Engineer: The target is a bacterial carboxymuconolactone decarboxylase-like domain-containing protein.

Target sequence: MARITTITALAALYRTDQIDFHLRKGLDNGLTKDELVEAITHLAFYAGWPAAMTAMKTLKTIVEQAEGDTG

Starting minibinder: QSYMALVASGMSIDDVRRIAQRDFDDAVAEVDGDIREGERSGNPVEANLFKRLKKLMIVVQAEINARLDALENQ

Structure prediction before any mutation:
């Protein structure tokens, strides 16, 4: 389902250069921030907490931008 | 690095459990810092998102431990 697809995409996020793309792609595909949070925590099961935390930090940046702070 | 892959590579389940717990504790400390930062800066949407994240992290860590326990009992 959508979460499995997101988890598969986030598993590829072991590559730092792809983390932002996959998180934004999830939002563009209709995932909510809460669904991304769920997917990131499940990433820890498949890839470990350090990889999940890299994704969490990137999500934090995306959320801060989406809350309307410019600059 | 997958904890299940570490088991498959031959690392002892006890060692994998210790690594997973250390990594989890470090991750929780970071998320707790993010929550406090959001609350301090008046960003309740962000702080609440990370509080929900922390609840899920606890659930996932329990699932990791349950899987390690299952592998140990095989």
């Amino acid at each position: 389902m959508a979460r499995i697809t997101t988890i598969t995409a986030l598993a590829a996020l072991y590559r730092t250069d792809q983390i932002d793309f996959h998180l934004r792609k999830g939002l563009d595909n209709g995932l909510t921030k809460d669904e991304l949070v769920e997917a990131i925590t499940h990433l820890a099961f498949y890839a470990g907490w350090p990889a999940a935390m890299t994704a969490m930090k990137t999500l934090k940046t995306i959320v801060e931008q989406a809350e309307g702070d410019t600059g | 690095q997958s904890y299940m892959a570490l088991v498959a590579s031959g690392m002892s389940i006890d060692d994998v459990r210790r690594i997973a717990q250390r990594d989890f504790d470090d991750a929780v400390a970071e998320v707790d810092g993010d929550i406090r930062e959001g609350e301090r800066s008046g960003n309740p949407v962000e702080a609440n998102l990370f509080k929900r994240l922390k609840k899920l992290m606890i659930v996932v860590q329990a699932e990791i431990n349950a899987r390690l326990d299952a592998l140990e009992n095989q």

Analyst: All the structures and binding outcomes here are computed predictions, not measurements.

Engineer: What happens with M57L and R67V in the binder?

Analyst: Predicted affinity falls sharply. In the parent, these helix 3 residues rest against target aromatics, M57 on W49 and R67 on F45. The mutant cannot be placed reliably, so its contacts are unknown, and neither swap can be blamed alone.

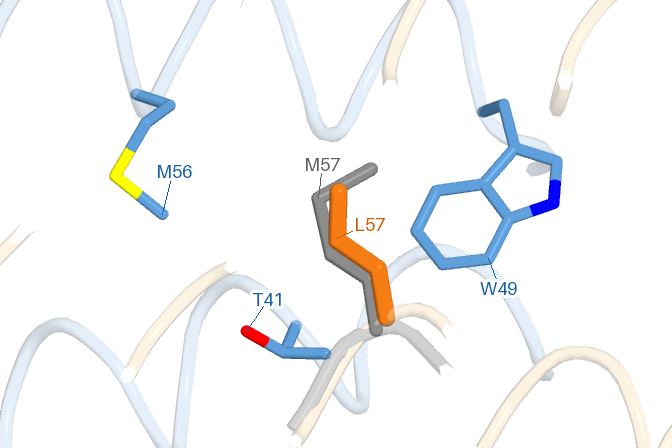
M57L near target T41, W49 and M56, with the old side chain gray, the new one orange and target residues blue. In every panel, a dashed line is a polar contact in that particular model; the text follows the consensus of the predictions, so the two can differ.

Engineer: What about E63A with I64L, also in helix 3?

Analyst: That mutant comes out behind in the prediction. Position 63 only grazes target F45 before and after, and leucine at 64 lies against that ring as isoleucine does. The contacts leave the loss unexplained.

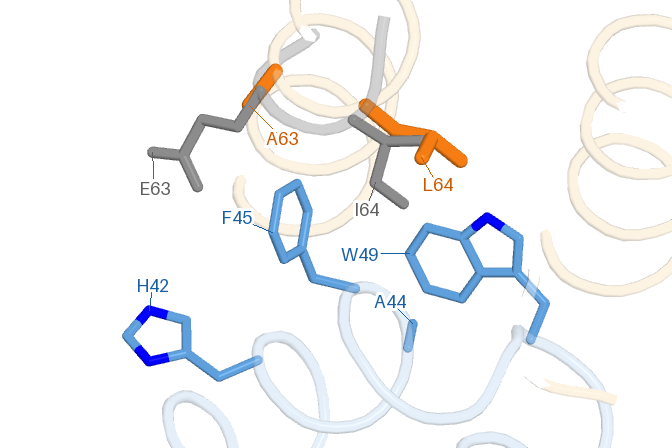
I64L and E63A near target H42, F45 and W49.

Engineer: And D23N, V31A and E37W in helix 2?

Analyst: Together they are predicted to destabilize the complex. N23 stays against target W49 and P50, but the smaller A31 hardly reaches target M53. W37 gives up a salt bridge to target K60, which pairs with binder E46 instead. Either loss may contribute.

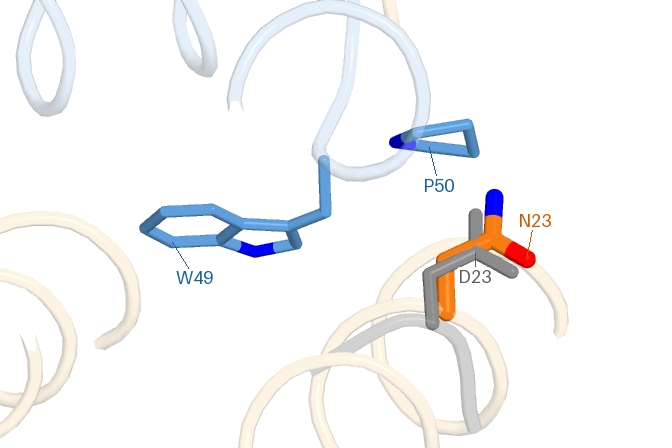
D23N beside target W49 and P50.

Engineer: How does I64L do alone?

Analyst: Predicted affinity falls. Both isomers contact target F45, so the ring may fit better against isoleucine, which branches nearer the backbone. This swap could also account for the result with E63A.

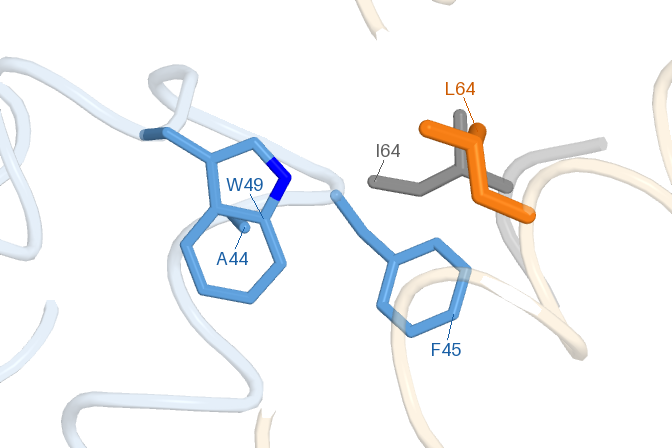
I64L near target A44, F45 and W49.

Engineer: What does D34K do in helix 2?

Analyst: It comes out behind in the prediction. Aspartate forms a salt bridge with target K60, whereas lysine puts a positive charge beside it, and binder E37 loses its bridge to that residue too. Repulsion and lost pairing are likely causes.

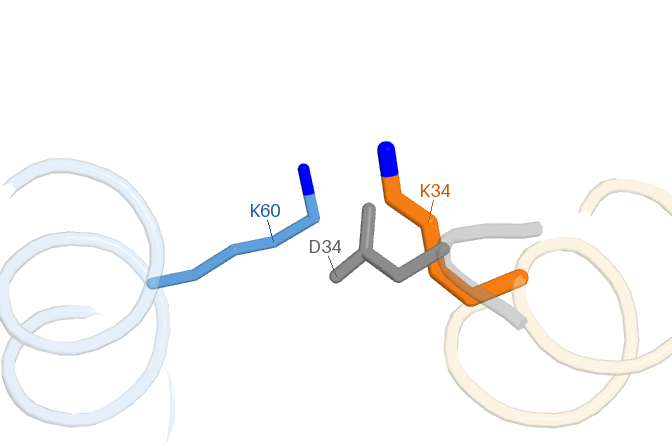
D34K beside target K60.

Engineer: How about G38A, E46M and E63Q?

Analyst: Predicted affinity rises, and this mutant becomes the parent. In helix 3, M46 removes a negative charge near target E64 and lies against target V63 and E64, while Q63 settles onto target F45, which the glutamate only brushes. A38 has no steady target contact, though alanine may stiffen helix 2. Any of the three could help.

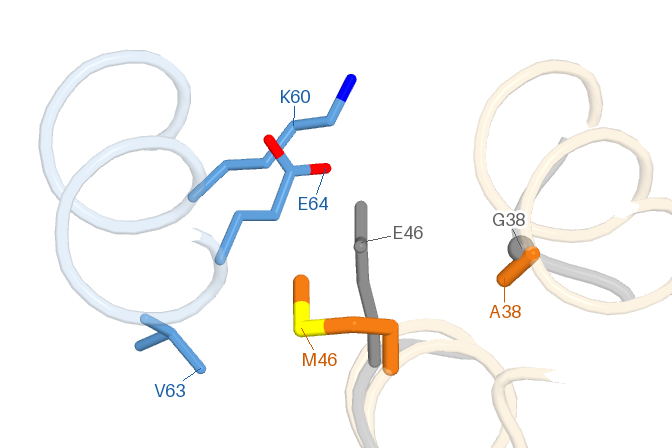
E46M and G38A with target K60, V63 and E64.

Engineer: And V45T in helix 3?

Analyst: Predicted affinity is about unchanged, so the parent stays. The similarly shaped threonine meets target E67 just as valine does, and its hydroxyl brings no evident benefit.

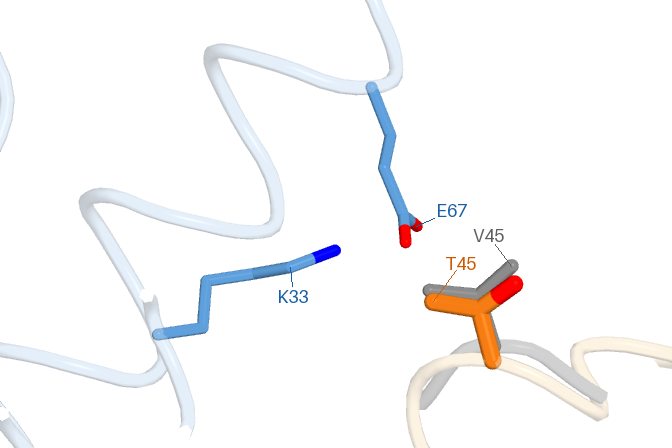
V45T near target K33 and E67.

Engineer: What about Q63I?

Analyst: It is predicted to destabilize the complex. Isoleucine still contacts target F45, but binder V60 loses touch with target H42. A branched side chain may sit less comfortably here than flexible glutamine.

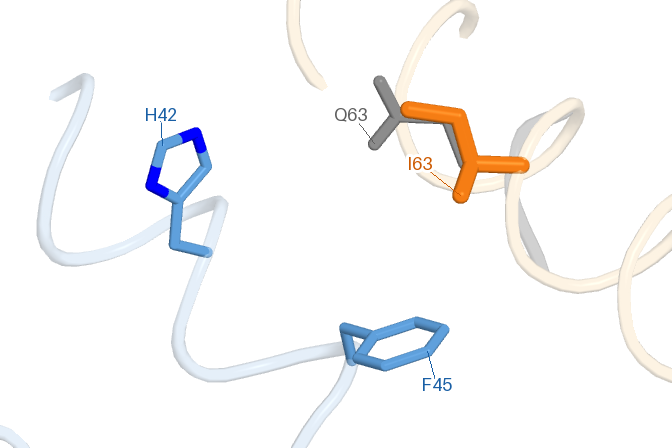
Q63I near target H42 and F45.

Engineer: How do Y3F, D23Q and V60W fare, one in each helix?

Analyst: They come out far behind in the prediction. Lacking the hydroxyl, F3 loses a hydrogen bond to the backbone of target W49, along with its packing there. Q23 gains a bond to that backbone and W60 gains one to target T41, yet binder Q63 comes off target F45. The missing hydroxyl or the tryptophan's bulk may outweigh the new bonds.

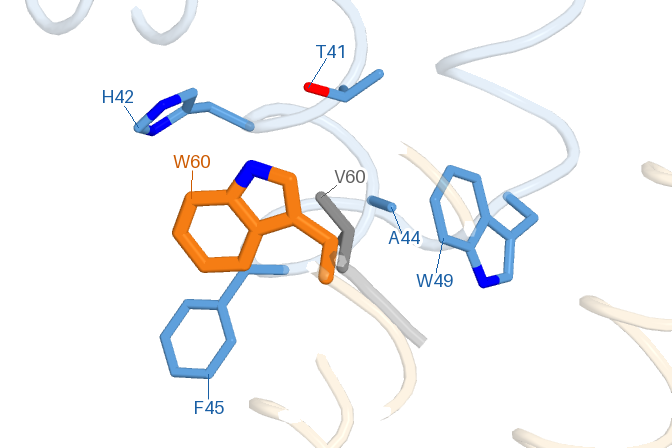
V60W among target T41, H42, F45 and W49.

Engineer: And A20M in helix 2?

Analyst: It is roughly level in the prediction and is not kept. Despite its length, methionine only skims target W49, as alanine does.

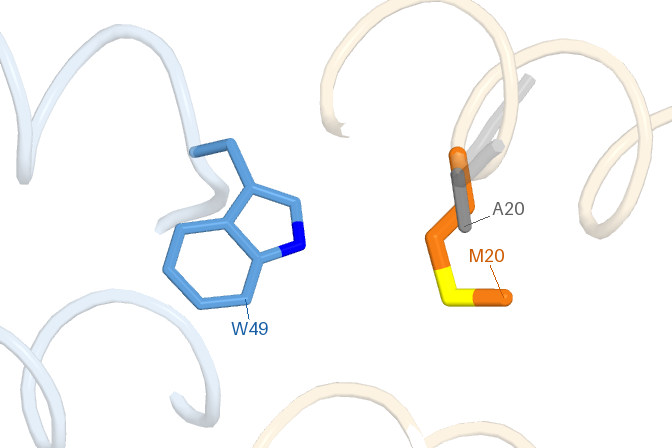
A20M near target W49.

Engineer: What does A70E do, late in helix 3?

Analyst: It is predicted to stabilize the complex and joins the parent. Neither residue holds a contact with the target, so the interface offers no direct explanation. An effect on the binder's own helix or overall charge is possible.

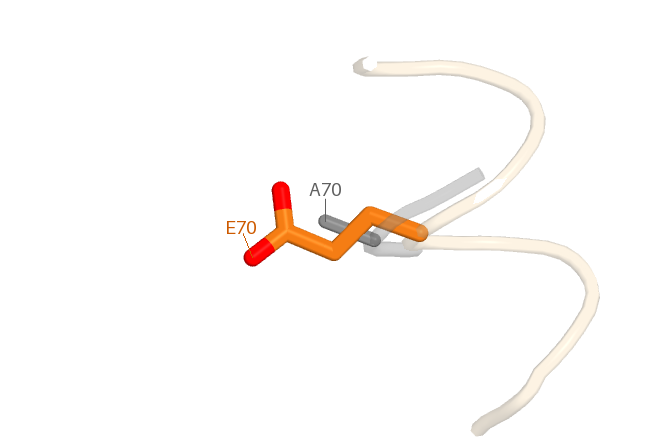
A70E, with no target residue close enough to draw.

Engineer: How about S2I, Q61I and I64Y?

Analyst: Predicted affinity falls steeply. In the opening loop, I2 adds packing against target Y46 and A47. In helix 3, however, I61 cannot make glutamine's hydrogen bond to target W49, and Y64 loses contact with target F45. Loosening the hold on both aromatics plausibly costs more than the loop gains.

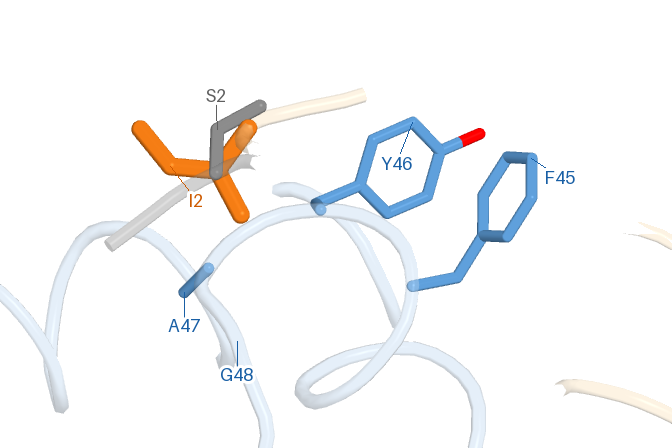
S2I near target F45, Y46, A47 and G48.

Engineer: And L53N with L56A, in the middle of helix 3?

Analyst: The prediction barely moves, and the parent stands. N53 keeps target V37, leaves target M56 and hydrogen-bonds to target T41. A56 surrenders most of leucine's contact with target E38, T41 and H42. The new bond may offset the lost packing, or these leucines may contribute little.

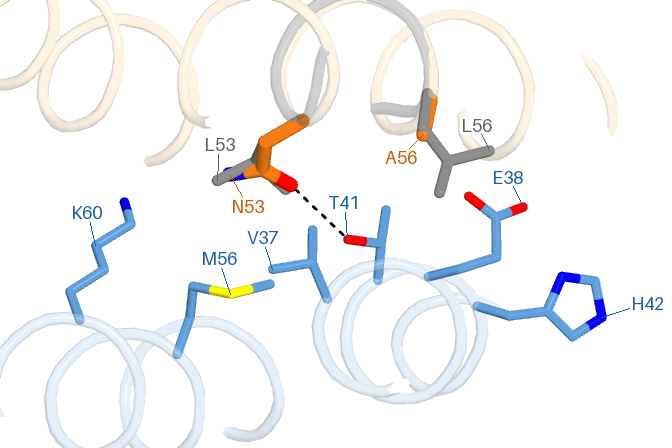
L53N and L56A near target V37, E38, T41, H42 and M56.

Engineer: What happens with D23M, M46L and F50Y?

Analyst: They are predicted to destabilize the complex severely. Each keeps its target partners: W49 and P50 for M23, V63 for L46, and K60 for Y50, which adds a hydrogen bond to target E64. Binder E37 loses its bridge to target K60 and binder L53 leaves target T41, but that hardly explains so large a drop.

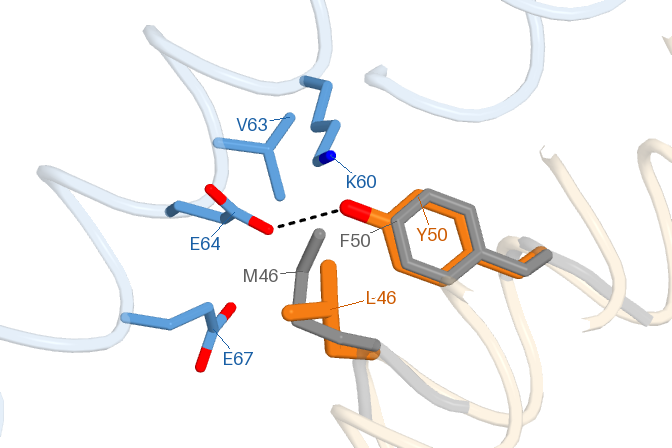
M46L and F50Y near target K60, V63 and E64.

Engineer: What about V31A with E37R?

Analyst: This mutant comes out ahead in the prediction and becomes the parent. Position 31 scarcely meets target M53 either way, while R37 trades the salt bridge with target K60 for a like charge nearby. It also removes a negative charge near target E64, and binder L49 and F50 now reach target M56. Those changes may compensate, though neither swap is isolated.

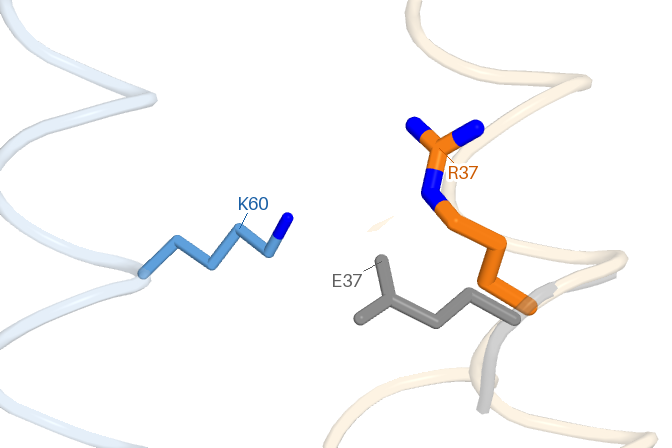
E37R beside target K60.

Engineer: And R37E, V45T and R52T?

Analyst: Predicted affinity holds about steady, so none is kept. E37 regains both the bridge to target K60 and the like charge near target E64. T45 stays peripheral, and T52 loses most of arginine's contact with target D34. This suggests arginine at 37 is not essential, although effects could cancel.

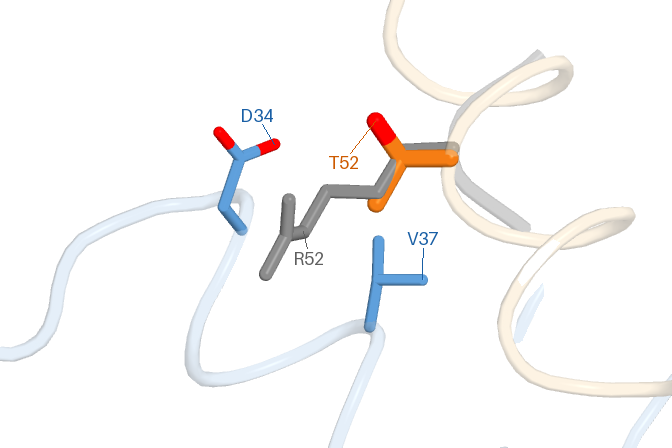
R52T near target D34 and V37.

Engineer: How does V45T alone do on this parent?

Analyst: It about ties in the prediction, and valine stays. Either side chain only brushes target K33 and E67, consistent with a tolerant edge position.

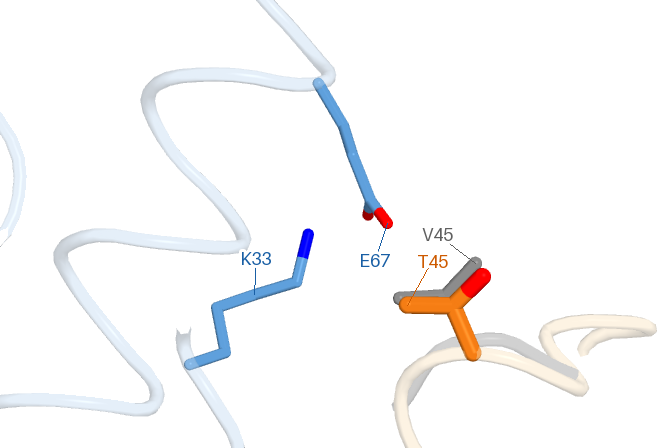
V45T with target K33 and E67.

Engineer: Which design is best overall?

Analyst: The one carrying V31A, E37R, G38A, E46M, E63Q and A70E. It comes out far ahead of the start in the prediction, with a confidently modelled interface.

Its sequence: QSYMALVASGMSIDDVRRIAQRDFDDAVAEADGDIRRAERSGNPVMANLFKRLKKLMIVVQAQINARLDELENQ

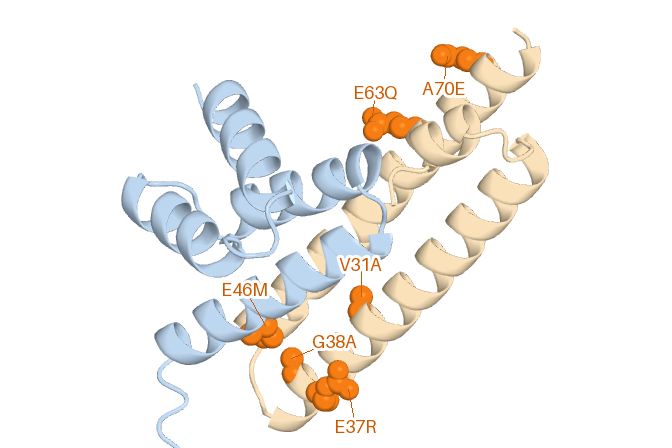
The whole final complex, with the target pale blue, the binder pale orange and side chains that differ from the start as orange spheres.

Engineer: What does this target want from a binder?

Analyst: The predictions favor a close fit around target W49 and F45. Binder Y3, D23, F24, M57 and V60 surround the tryptophan, with hydrogen bonds from Y3 and Q61, while binder V60, Q63, I64 and R67 cover the phenylalanine. Single swaps support isoleucine over leucine at 64 and glutamine over isoleucine at 63.

Further along, they favor an acidic side chain at binder 34 facing target K60. The best design also lays hydrophobic M46, L49 and F50 across the target patch of V37, M56 and V63, and has glutamate at 70, away from the interface. Binder positions 20, 45, 53 and 56 tolerate the swaps tried.

The predictions argue against lysine at binder 34 and, on the less direct evidence of combined swaps, against large aromatics at 60 or 64, removing the hydrogen-bonding groups at 3 or 61, and the sets M57L with R67V and D23M with M46L and F50Y. An added hydrogen bond is no guarantee of higher predicted affinity.